Antibody replacements against a Tex-like protein

The target was the Tex-like protein N-terminal domain-containing protein from Strongyloidea.

Target sequence: MTDERWFLDYTLEDVLNEEVSISPRVASKLVKLFADGNEVAYIARYRGDAHEGMSCDQIRQSFKIFNETK

Starting antibody Fv, numbered sequentially along each chain: VH: QVQLQQSGPGLVKPSGTLSLTCAVSGASVSSAPRVSWVRQSPGRGLEWIGGIVLSRLTYYSPSLKSRVTMSVDQPKNQFSLHLTSVTAADTAVYYCARVGGGTVYWGQGTLVTVSS VL: DIQLTQSPSSLSVSVGDRVTITCRASQAISNYLAWYQQKPGKAPKLLLYAASSLQSGVPSRFSGSGSGTDFTLTISSLQPEDFATYYCQHDRLKSFFGGGTKVEIK

Modelled complex:
Amino acid sequence: MTDERWFLDYTLEDVLNEEVSISPRVASKLVKLFADGNEVAYIARYRGDAHEGMSCDQIRQSFKIFNETK
Amino acid sequence: QVQLQQSGPGLVKPSGTLSLTCAVSGASVSSAPRVSWVRQSPGRGLEWIGGIVLSRLTYYSPSLKSRVTMSVDQPKNQFSLHLTSVTAADTAVYYCARVGGGTVYWGQGTLVTVSS
Amino acid sequence: DIQLTQSPSSLSVSVGDRVTITCRASQAISNYLAWYQQKPGKAPKLLLYAASSLQSGVPSRFSGSGSGTDFTLTISSLQPEDFATYYCQHDRLKSFFGGGTKVEIK
């Protein structure tokens, strides 16, 4: 049963959803790629399967947020 | 068990800086999904001032953004509010708040009066 | 920025009355809306979150409904301890409060 109180508990994926306008599912994939050390340019060019159509600016913004919350 | 204790001066001169601190016990400030400051002017409603999300990301009310800063002091387990260039319109009861454990914990409130 | 408009701004009611308070958002906010109760000299108390989910320890006479832009707080049978001011809040990364609704004794 899903806890209806999720909006009181923020995750990095929730922040990316709000700030970058990407789904939490896409955000989760990006977080894993960033944690693995992949560069923005690599993700933008070769990992369209993960980011599902994000612009380079969106990926860069997501990476900035990821690094700020480490 | 989680408690928020506010401290700071209750009287601030016009054009000065309002400074308040919220000390947290029973939980870590750095583990909170969000900490925030809210104020309430006499005879007026609640106004959100700003928050710190995931202990790092700071968001401010658009109407106060140019005058407000918030910060975390992790070693002291505290977070703070600074509001510059205050006027009588900033006279209010100020509350700190911490989200955690499926609820919101509140400080006791601090009346700050802006007067010469 | 999101503005929340509560109505009415005040209510004179009797114990046992059904109370309905509305909150209208300036743009769609899904179900990211909370309701708070505040008594004089006290910090706000969370009643409902996610528009309709009842916070632990809050009596079942309180209920919430709505999604998008139009939201309602209902007290099915007002009790003496329910005289207070009620606020709606949109709460994500930034937060916004409604202007409040004072529920007072008739």

Every structure and outcome here reflects how a prediction model saw the interface, and none was measured in a laboratory.

1. Heavy-chain Tyr59→Phe, in CDR-H2, lowered predicted affinity. The tyrosine had rested against target Glu19 and formed a hydrogen bond with it. Phenylalanine kept the ring but lacked the hydroxyl, and the mutant could not be placed reliably on the target. The loss suggested that the hydrogen bond mattered, and the starting antibody remained the working design.

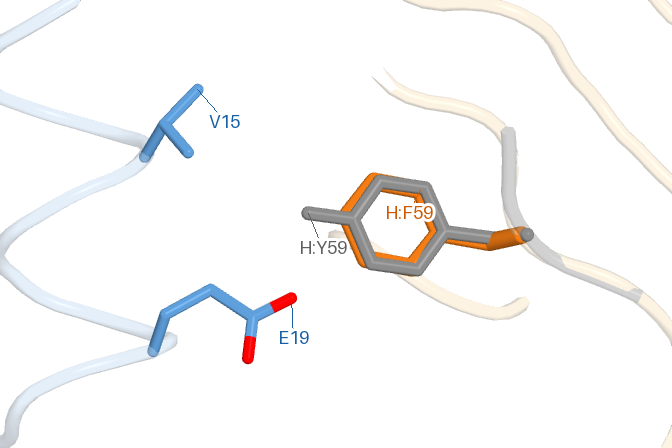
Heavy-chain Tyr59→Phe overlaid on the earlier pose near target Val15 and Glu19, with the old side chain gray, the new one orange and target residues blue. Only one of the repeated predictions is pictured each time, with dashes for its possible hydrogen bonds; the description keeps to bonds found in a majority of the models.

2. Light-chain Ala50→Val, in CDR-L2, left predicted affinity about the same. Alanine had touched target Phe7, and the larger valine kept that contact while also reaching target Thr2. The extra contact brought no evident benefit, so alanine stayed.

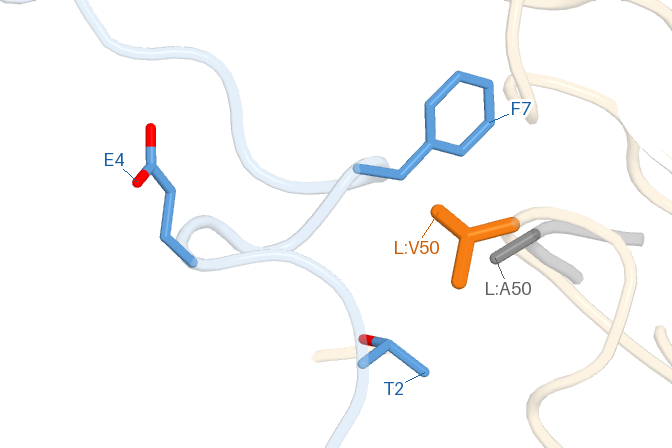
Light-chain Ala50→Val with target Thr2, Glu4 and Phe7.

3. With heavy-chain Val53→Tyr, in CDR-H2, predicted affinity fell. Valine had sat against target Tyr10, whereas the mutant had no dependable binding geometry. A large aromatic ring may have crowded a space suited to a compact aliphatic side chain. The replacement was dropped.

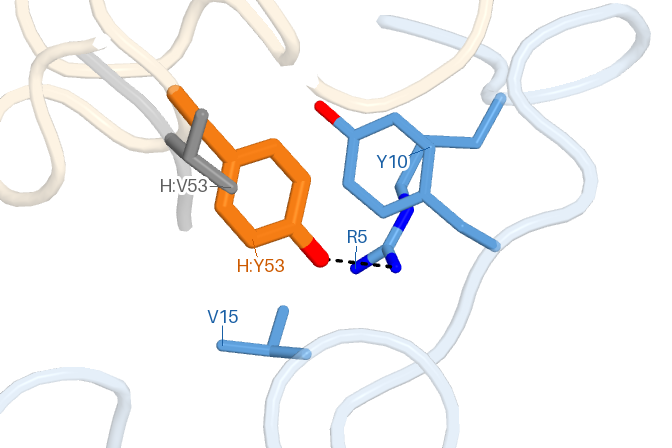
Heavy-chain Val53→Tyr with target Arg5, Tyr10 and Val15.

4. Heavy-chain Gly102→Asp / light-chain Leu54→Arg made no appreciable difference to predicted affinity. Neither original residue had touched the target consistently. The aspartate, in CDR-H3, only grazed target Trp6, and the arginine, in CDR-L2, found no lasting partner. Such marginal contact fitted the unchanged outcome, and neither replacement was kept.

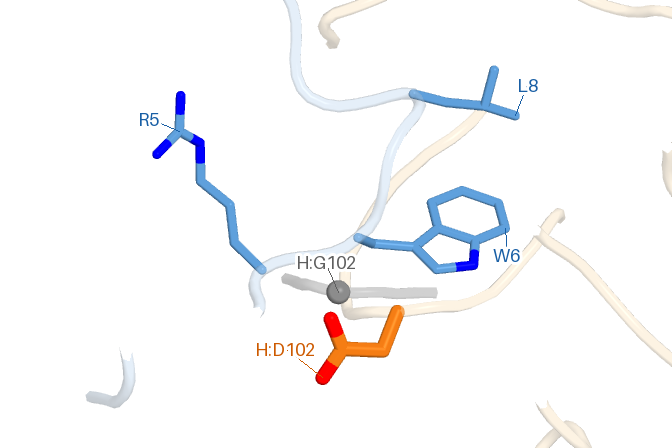
Heavy-chain Gly102→Asp with target Arg5, Trp6 and Leu8.

5. Predicted affinity fell sharply with heavy-chain Tyr59→Asn. The tyrosine's packing and hydrogen bond with target Glu19 gave way to an unresolved interface. Asparagine can donate hydrogen bonds, but it is much shorter and has no ring. Together with the milder loss for phenylalanine, this suggested that both the ring and the hydroxyl contributed, and tyrosine was retained.

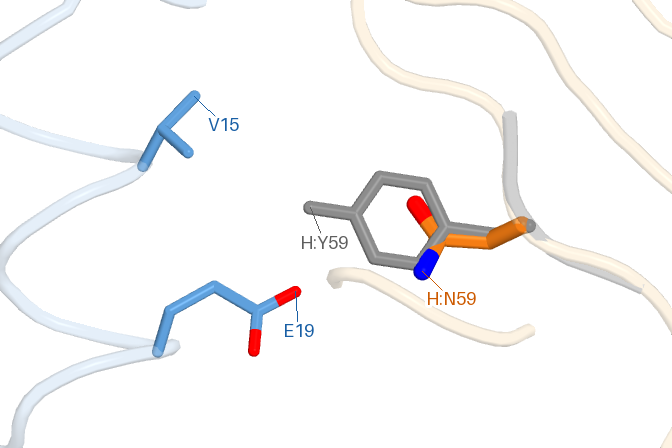
Heavy-chain Tyr59→Asn overlaid on the earlier pose, with target Val15 and Glu19.

6. Heavy-chain Gly102→Asp / light-chain Asp91→Asn / light-chain Leu93→Phe reduced predicted affinity. In CDR-L3, Asp91 had brushed target Phe7 and Tyr10, while Leu93 had nestled among target Tyr10, Val15, Glu18 and Glu19. The mutant's contacts were uncertain. Because the heavy-chain aspartate had been tolerated in mutant 4, suspicion fell on the light chain, where the lost charge and the bulkier ring could not be separated. All three were discarded.

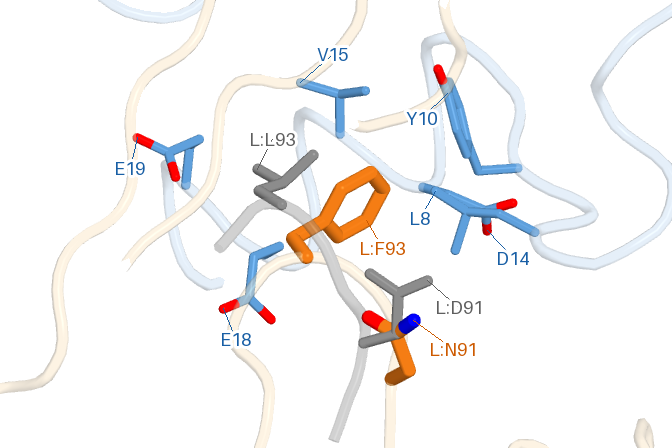
Light-chain Leu93→Phe / Asp91→Asn with target Leu8, Tyr10, Val15, Glu18 and Glu19.

7. For heavy-chain Leu57→Ile / heavy-chain Val99→Gly / light-chain Tyr49→Arg, predicted affinity fell. Leu57 in CDR-H2 had lain against target Val15, Glu68 and Thr69, Val99 in CDR-H3 against target Leu8, and framework Tyr49 against target Phe7. No trustworthy complex emerged. Altered branching, a deleted side chain or a charge in place of a ring could each have disturbed packing, and the set was not adopted.

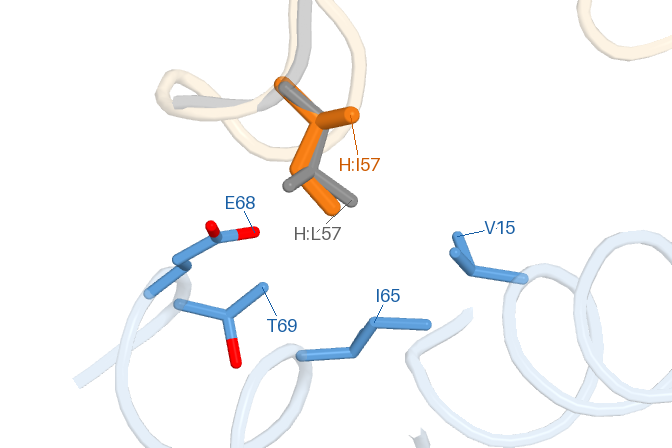
Heavy-chain Leu57→Ile with target Val15, Ile65, Glu68 and Thr69.

8. Heavy-chain Pro33→Ser / Leu54→Val / Tyr59→His brought a large fall in predicted affinity. Pro33 in CDR-H1 had met target Asp9 and Tyr10, Leu54 in CDR-H2 had met target Thr11 and Leu12, and Tyr59 had bonded to target Glu19. The mutant's position was unresolved. Each new side chain was smaller, so packing may have thinned in several places, although no single replacement could be blamed. The working design stood.

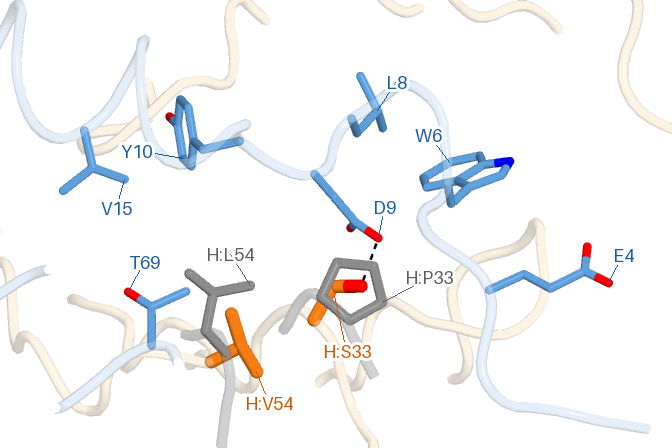
Heavy-chain Pro33→Ser / Leu54→Val with target residues including Leu8, Asp9, Tyr10 and Val15.

9. With heavy-chain Gly102→Arg / light-chain Ser53→His, predicted affinity rose. Where glycine had made no lasting contact, the CDR-H3 arginine lay against target Trp6 and hydrogen-bonded to the backbone of target Glu4. Its long stem and hydrogen-donating tip suited that double role. Light-chain position 53, in CDR-L2, had no stable partner before or after, so arginine was the likelier contributor, though it was not tested alone. Both replacements entered the working design.

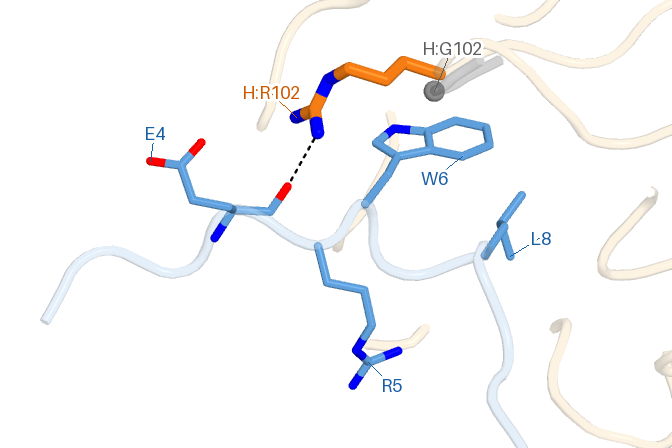
Heavy-chain Gly102→Arg with target Glu4, Arg5, Trp6 and Leu8.

10. Heavy-chain Arg34→His, in CDR-H1, raised predicted affinity. Both side chains touched target Tyr10, but the surroundings shifted. Heavy-chain Val53 regained contact with that tyrosine, and a backbone hydrogen bond to it passed from light-chain Arg92 to Leu93. Light-chain Arg92 also settled against target Asp14, while light-chain Tyr32 and Leu93 lost contact with target Phe7 and Glu19, respectively. The compact histidine may have let the loops fit better around target Tyr10, and it was carried forward.

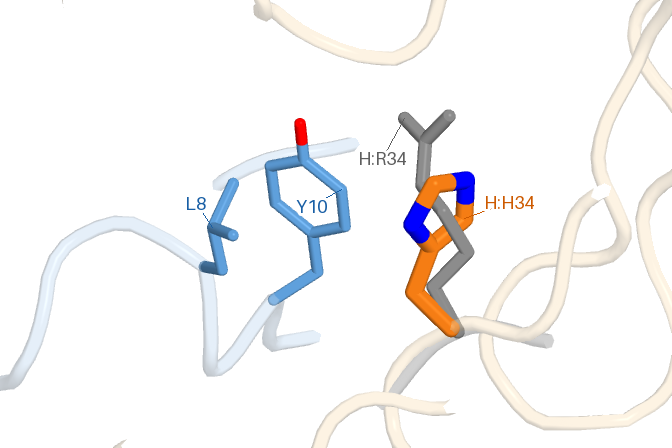
Heavy-chain Arg34→His with target Leu8 and Tyr10.

11. For heavy-chain Val99→Ala / heavy-chain Thr103→Arg / light-chain Gln89→His, predicted affinity rose. Alanine preserved valine's contacts with target Trp6 and Leu8. Arg103 in CDR-H3 only skimmed target Trp6, as threonine had, and His89 in CDR-L3 made a faint new contact with target Phe7. Elsewhere, heavy-chain His34 reached target Leu8, heavy-chain Arg56 hydrogen-bonded to the backbone of target Lys70, and light-chain Leu46 met target Phe7, although light-chain Arg92 lost its packing against target Asp14. The gain may have come from this wider adjustment, and all three replacements were kept.

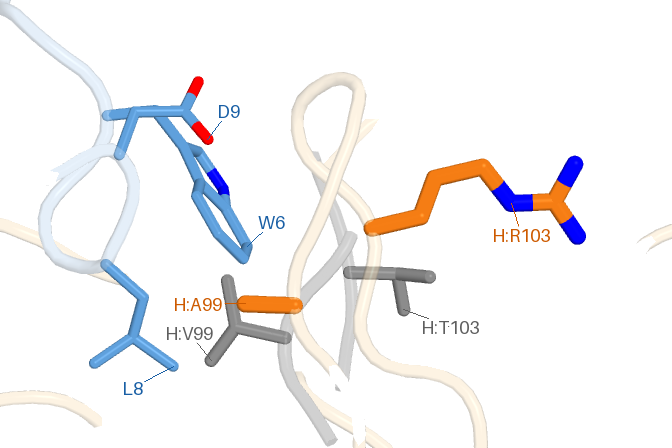
Heavy-chain Val99→Ala / Thr103→Arg with target Trp6, Leu8 and Asp9.

12. After heavy-chain Val53→Ile, predicted affinity held roughly level. Isoleucine touched target Tyr10 as valine had. Heavy-chain Gly101 and Arg102 gained backbone hydrogen bonds to target Asp9, while heavy-chain Arg56 lost its bond to target Lys70. The position apparently had room for an extra carbon, despite its poor result with tyrosine. The working design kept valine.

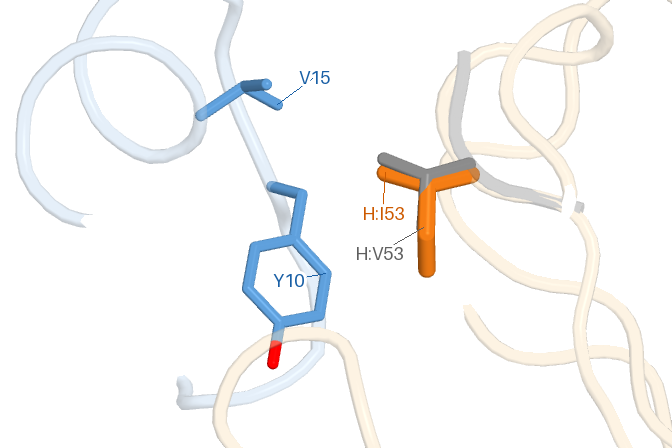
Heavy-chain Val53→Ile with target Tyr10 and Val15.

13. Light-chain Arg92→Leu / Leu93→Trp sent predicted affinity steeply down. The arginine had formed salt bridges with target Asp14 and Glu18 and a hydrogen bond with target Asn17, while the leucine had fitted against target Tyr10, Val15, Glu18 and Glu19. The mutant found no convincing placement. Removing a positive charge from this acidic helix was probably costly, and tryptophan may have been too bulky, but the effects were not separated. Neither replacement survived.

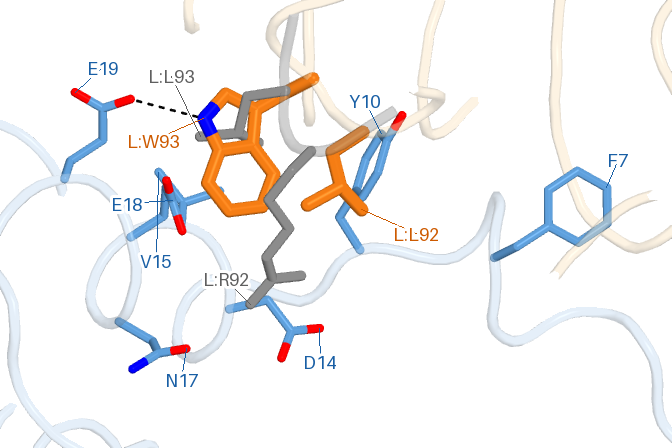
Light-chain Leu93→Trp / Arg92→Leu with target Tyr10, Asp14, Val15, Asn17, Glu18 and Glu19.

14. With heavy-chain His34→Asp / Gly100→Thr, predicted affinity fell a long way. Histidine had leaned on target Leu8 and Tyr10, and the CDR-H3 glycine had lightly touched target Asp9. The new contacts could not be established. Aspartate may have put a charge against largely nonpolar side chains, while threonine may have restricted a turn that glycine allowed. The pair was rejected.

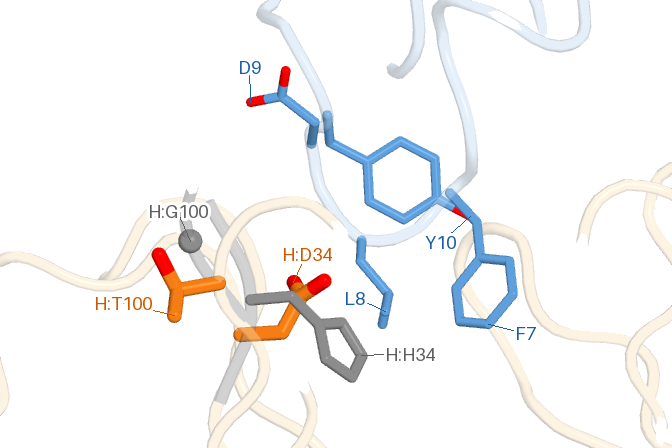
Heavy-chain His34→Asp / Gly100→Thr with target Phe7, Leu8, Asp9 and Tyr10.

15. Heavy-chain Ala99→Asp / Gly100→Lys / Gly101→Leu greatly lowered predicted affinity. Alanine had sat against target Trp6 and Leu8, and both glycines had just reached target Asp9. The mutant gave no reliable arrangement to inspect. A carboxylate beside hydrophobic residues and a bulkier, less flexible CDR-H3 were both plausible causes. The working design was left as it was.

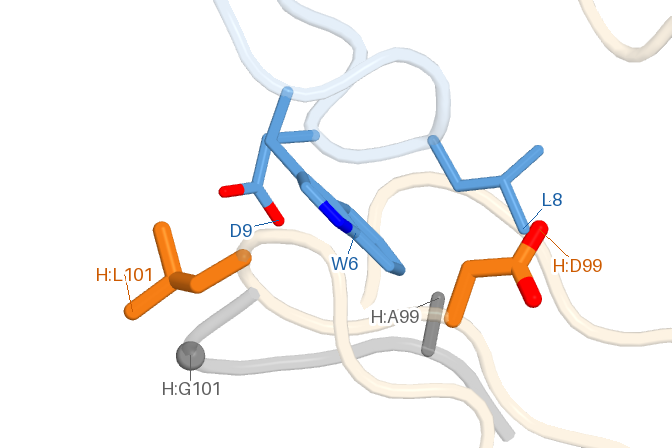
Heavy-chain Gly101→Leu / Ala99→Asp overlaid on the earlier pose, with target Trp6, Leu8 and Asp9.

16. Heavy-chain Val104→Leu, in CDR-H3, produced a rise in predicted affinity. Valine had contacted target Trp6, and the longer leucine reached target Leu8 as well. Heavy-chain Gly101 and Arg102 gained backbone hydrogen bonds to target Asp9, and that arginine recovered its bond to the backbone of target Glu4, while light-chain Asp91 lost contact with target Phe7. Fuller hydrophobic packing may have seated the loop more closely. Leucine joined the working design.

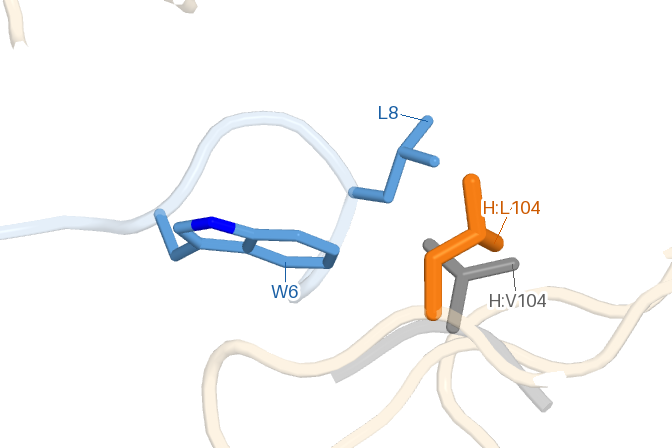
Heavy-chain Val104→Leu with target Trp6 and Leu8.

17. After heavy-chain Arg56→Tyr, in CDR-H2, predicted affinity fell heavily. Arginine had rested on target Thr69 and hydrogen-bonded to the backbone of target Lys70, whereas the mutant's interface was poorly defined. A rigid, neutral ring probably could not reproduce arginine's flexible reach or its attraction to nearby acidic groups such as target Glu68. Arginine stayed.

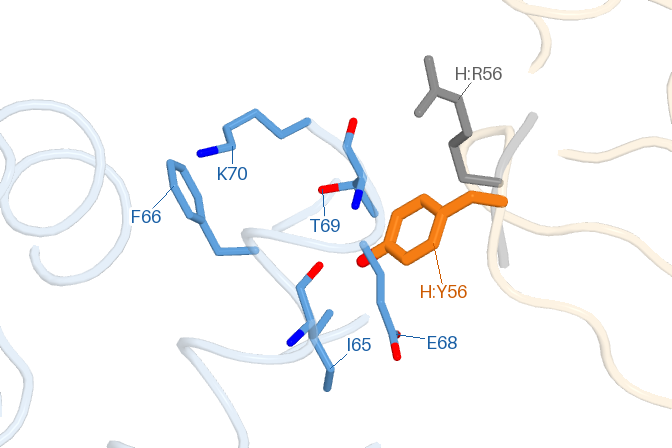
Heavy-chain Arg56→Tyr overlaid on the earlier pose, with target Ile65, Phe66, Glu68, Thr69 and Lys70.

18. Heavy-chain Arg102→Trp / light-chain Tyr49→Met / light-chain Ala50→Leu led to a steep fall in predicted affinity. The arginine had engaged target Glu4, Trp6 and Asp9, and the tyrosine had lain against target Trp6 and Phe7, while the alanine no longer had a steady partner. With no credible complex for the mutant, the cause remained open, though losing arginine's polar tip or tyrosine's ring could have contributed. None was carried forward.

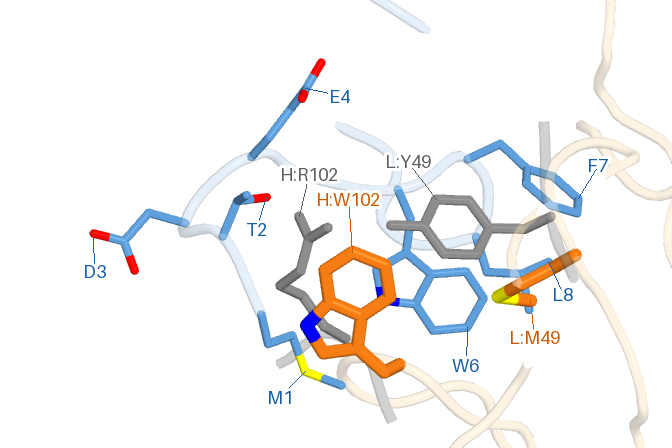
Heavy-chain Arg102→Trp / light-chain Tyr49→Met with target residues including Glu4, Trp6, Phe7 and Leu8.

The best design was mutant 16, with a confidently modelled interface and a predicted affinity far above that of the start. It carried heavy-chain Arg34→His / Val99→Ala / Gly102→Arg / Thr103→Arg / Val104→Leu and light-chain Ser53→His / Gln89→His.

Final design: VH: QVQLQQSGPGLVKPSGTLSLTCAVSGASVSSAPHVSWVRQSPGRGLEWIGGIVLSRLTYYSPSLKSRVTMSVDQPKNQFSLHLTSVTAADTAVYYCARAGGRRLYWGQGTLVTVSS VL: DIQLTQSPSSLSVSVGDRVTITCRASQAISNYLAWYQQKPGKAPKLLLYAASHLQSGVPSRFSGSGSGTDFTLTISSLQPEDFATYYCHHDRLKSFFGGGTKVEIK

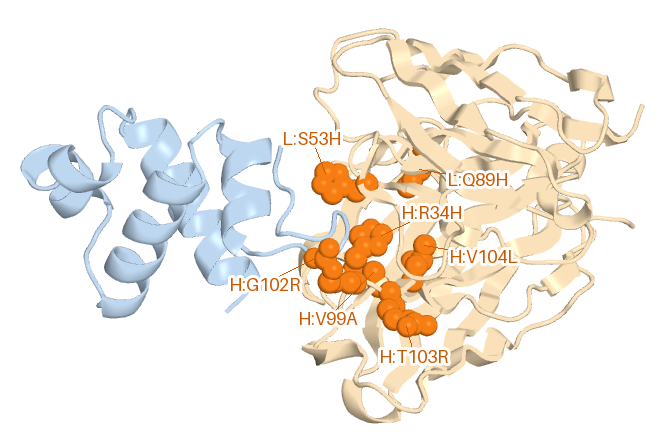
The whole final complex, with the target pale blue, the antibody pale orange and side chains that differ from the start as orange spheres.

The predictions favored close, largely nonpolar packing around the target loop from Trp6 to Tyr10. Heavy-chain Ala99 and Leu104 covered target Trp6 and Leu8, while light-chain Leu46 and Tyr49 covered target Trp6 and Phe7. Compact residues at heavy-chain positions 33, 34 and 53 surrounded target Tyr10. Hydrogen bonds bordered this patch, linking heavy-chain Arg102 to the backbone of target Glu4, the CDR-H3 backbone to target Asp9, and light-chain Gln55 and Asp91 to target Trp6 and Tyr10, respectively.

Along the target's helices and chain end, the predictions favored long side chains that donate hydrogen bonds: light-chain Arg92 for target Asp14, Asn17 and Glu18, heavy-chain Tyr59 for target Glu19, and heavy-chain Arg56 for the backbone of target Lys70. Leucines at heavy-chain positions 54 and 57 and light-chain position 93 supplied the neighboring packing.

The clearest changes to avoid, each predicted to weaken binding on its own, were trimming heavy-chain Tyr59 and placing tyrosine at heavy-chain position 53 or 56. Combined replacements argued less directly against acidic residues at heavy-chain positions 34 and 99, larger residues in place of heavy-chain Gly100 and Gly101, aromatic rings at light-chain position 93, and the loss of light-chain Tyr49, light-chain Arg92 or heavy-chain Arg102.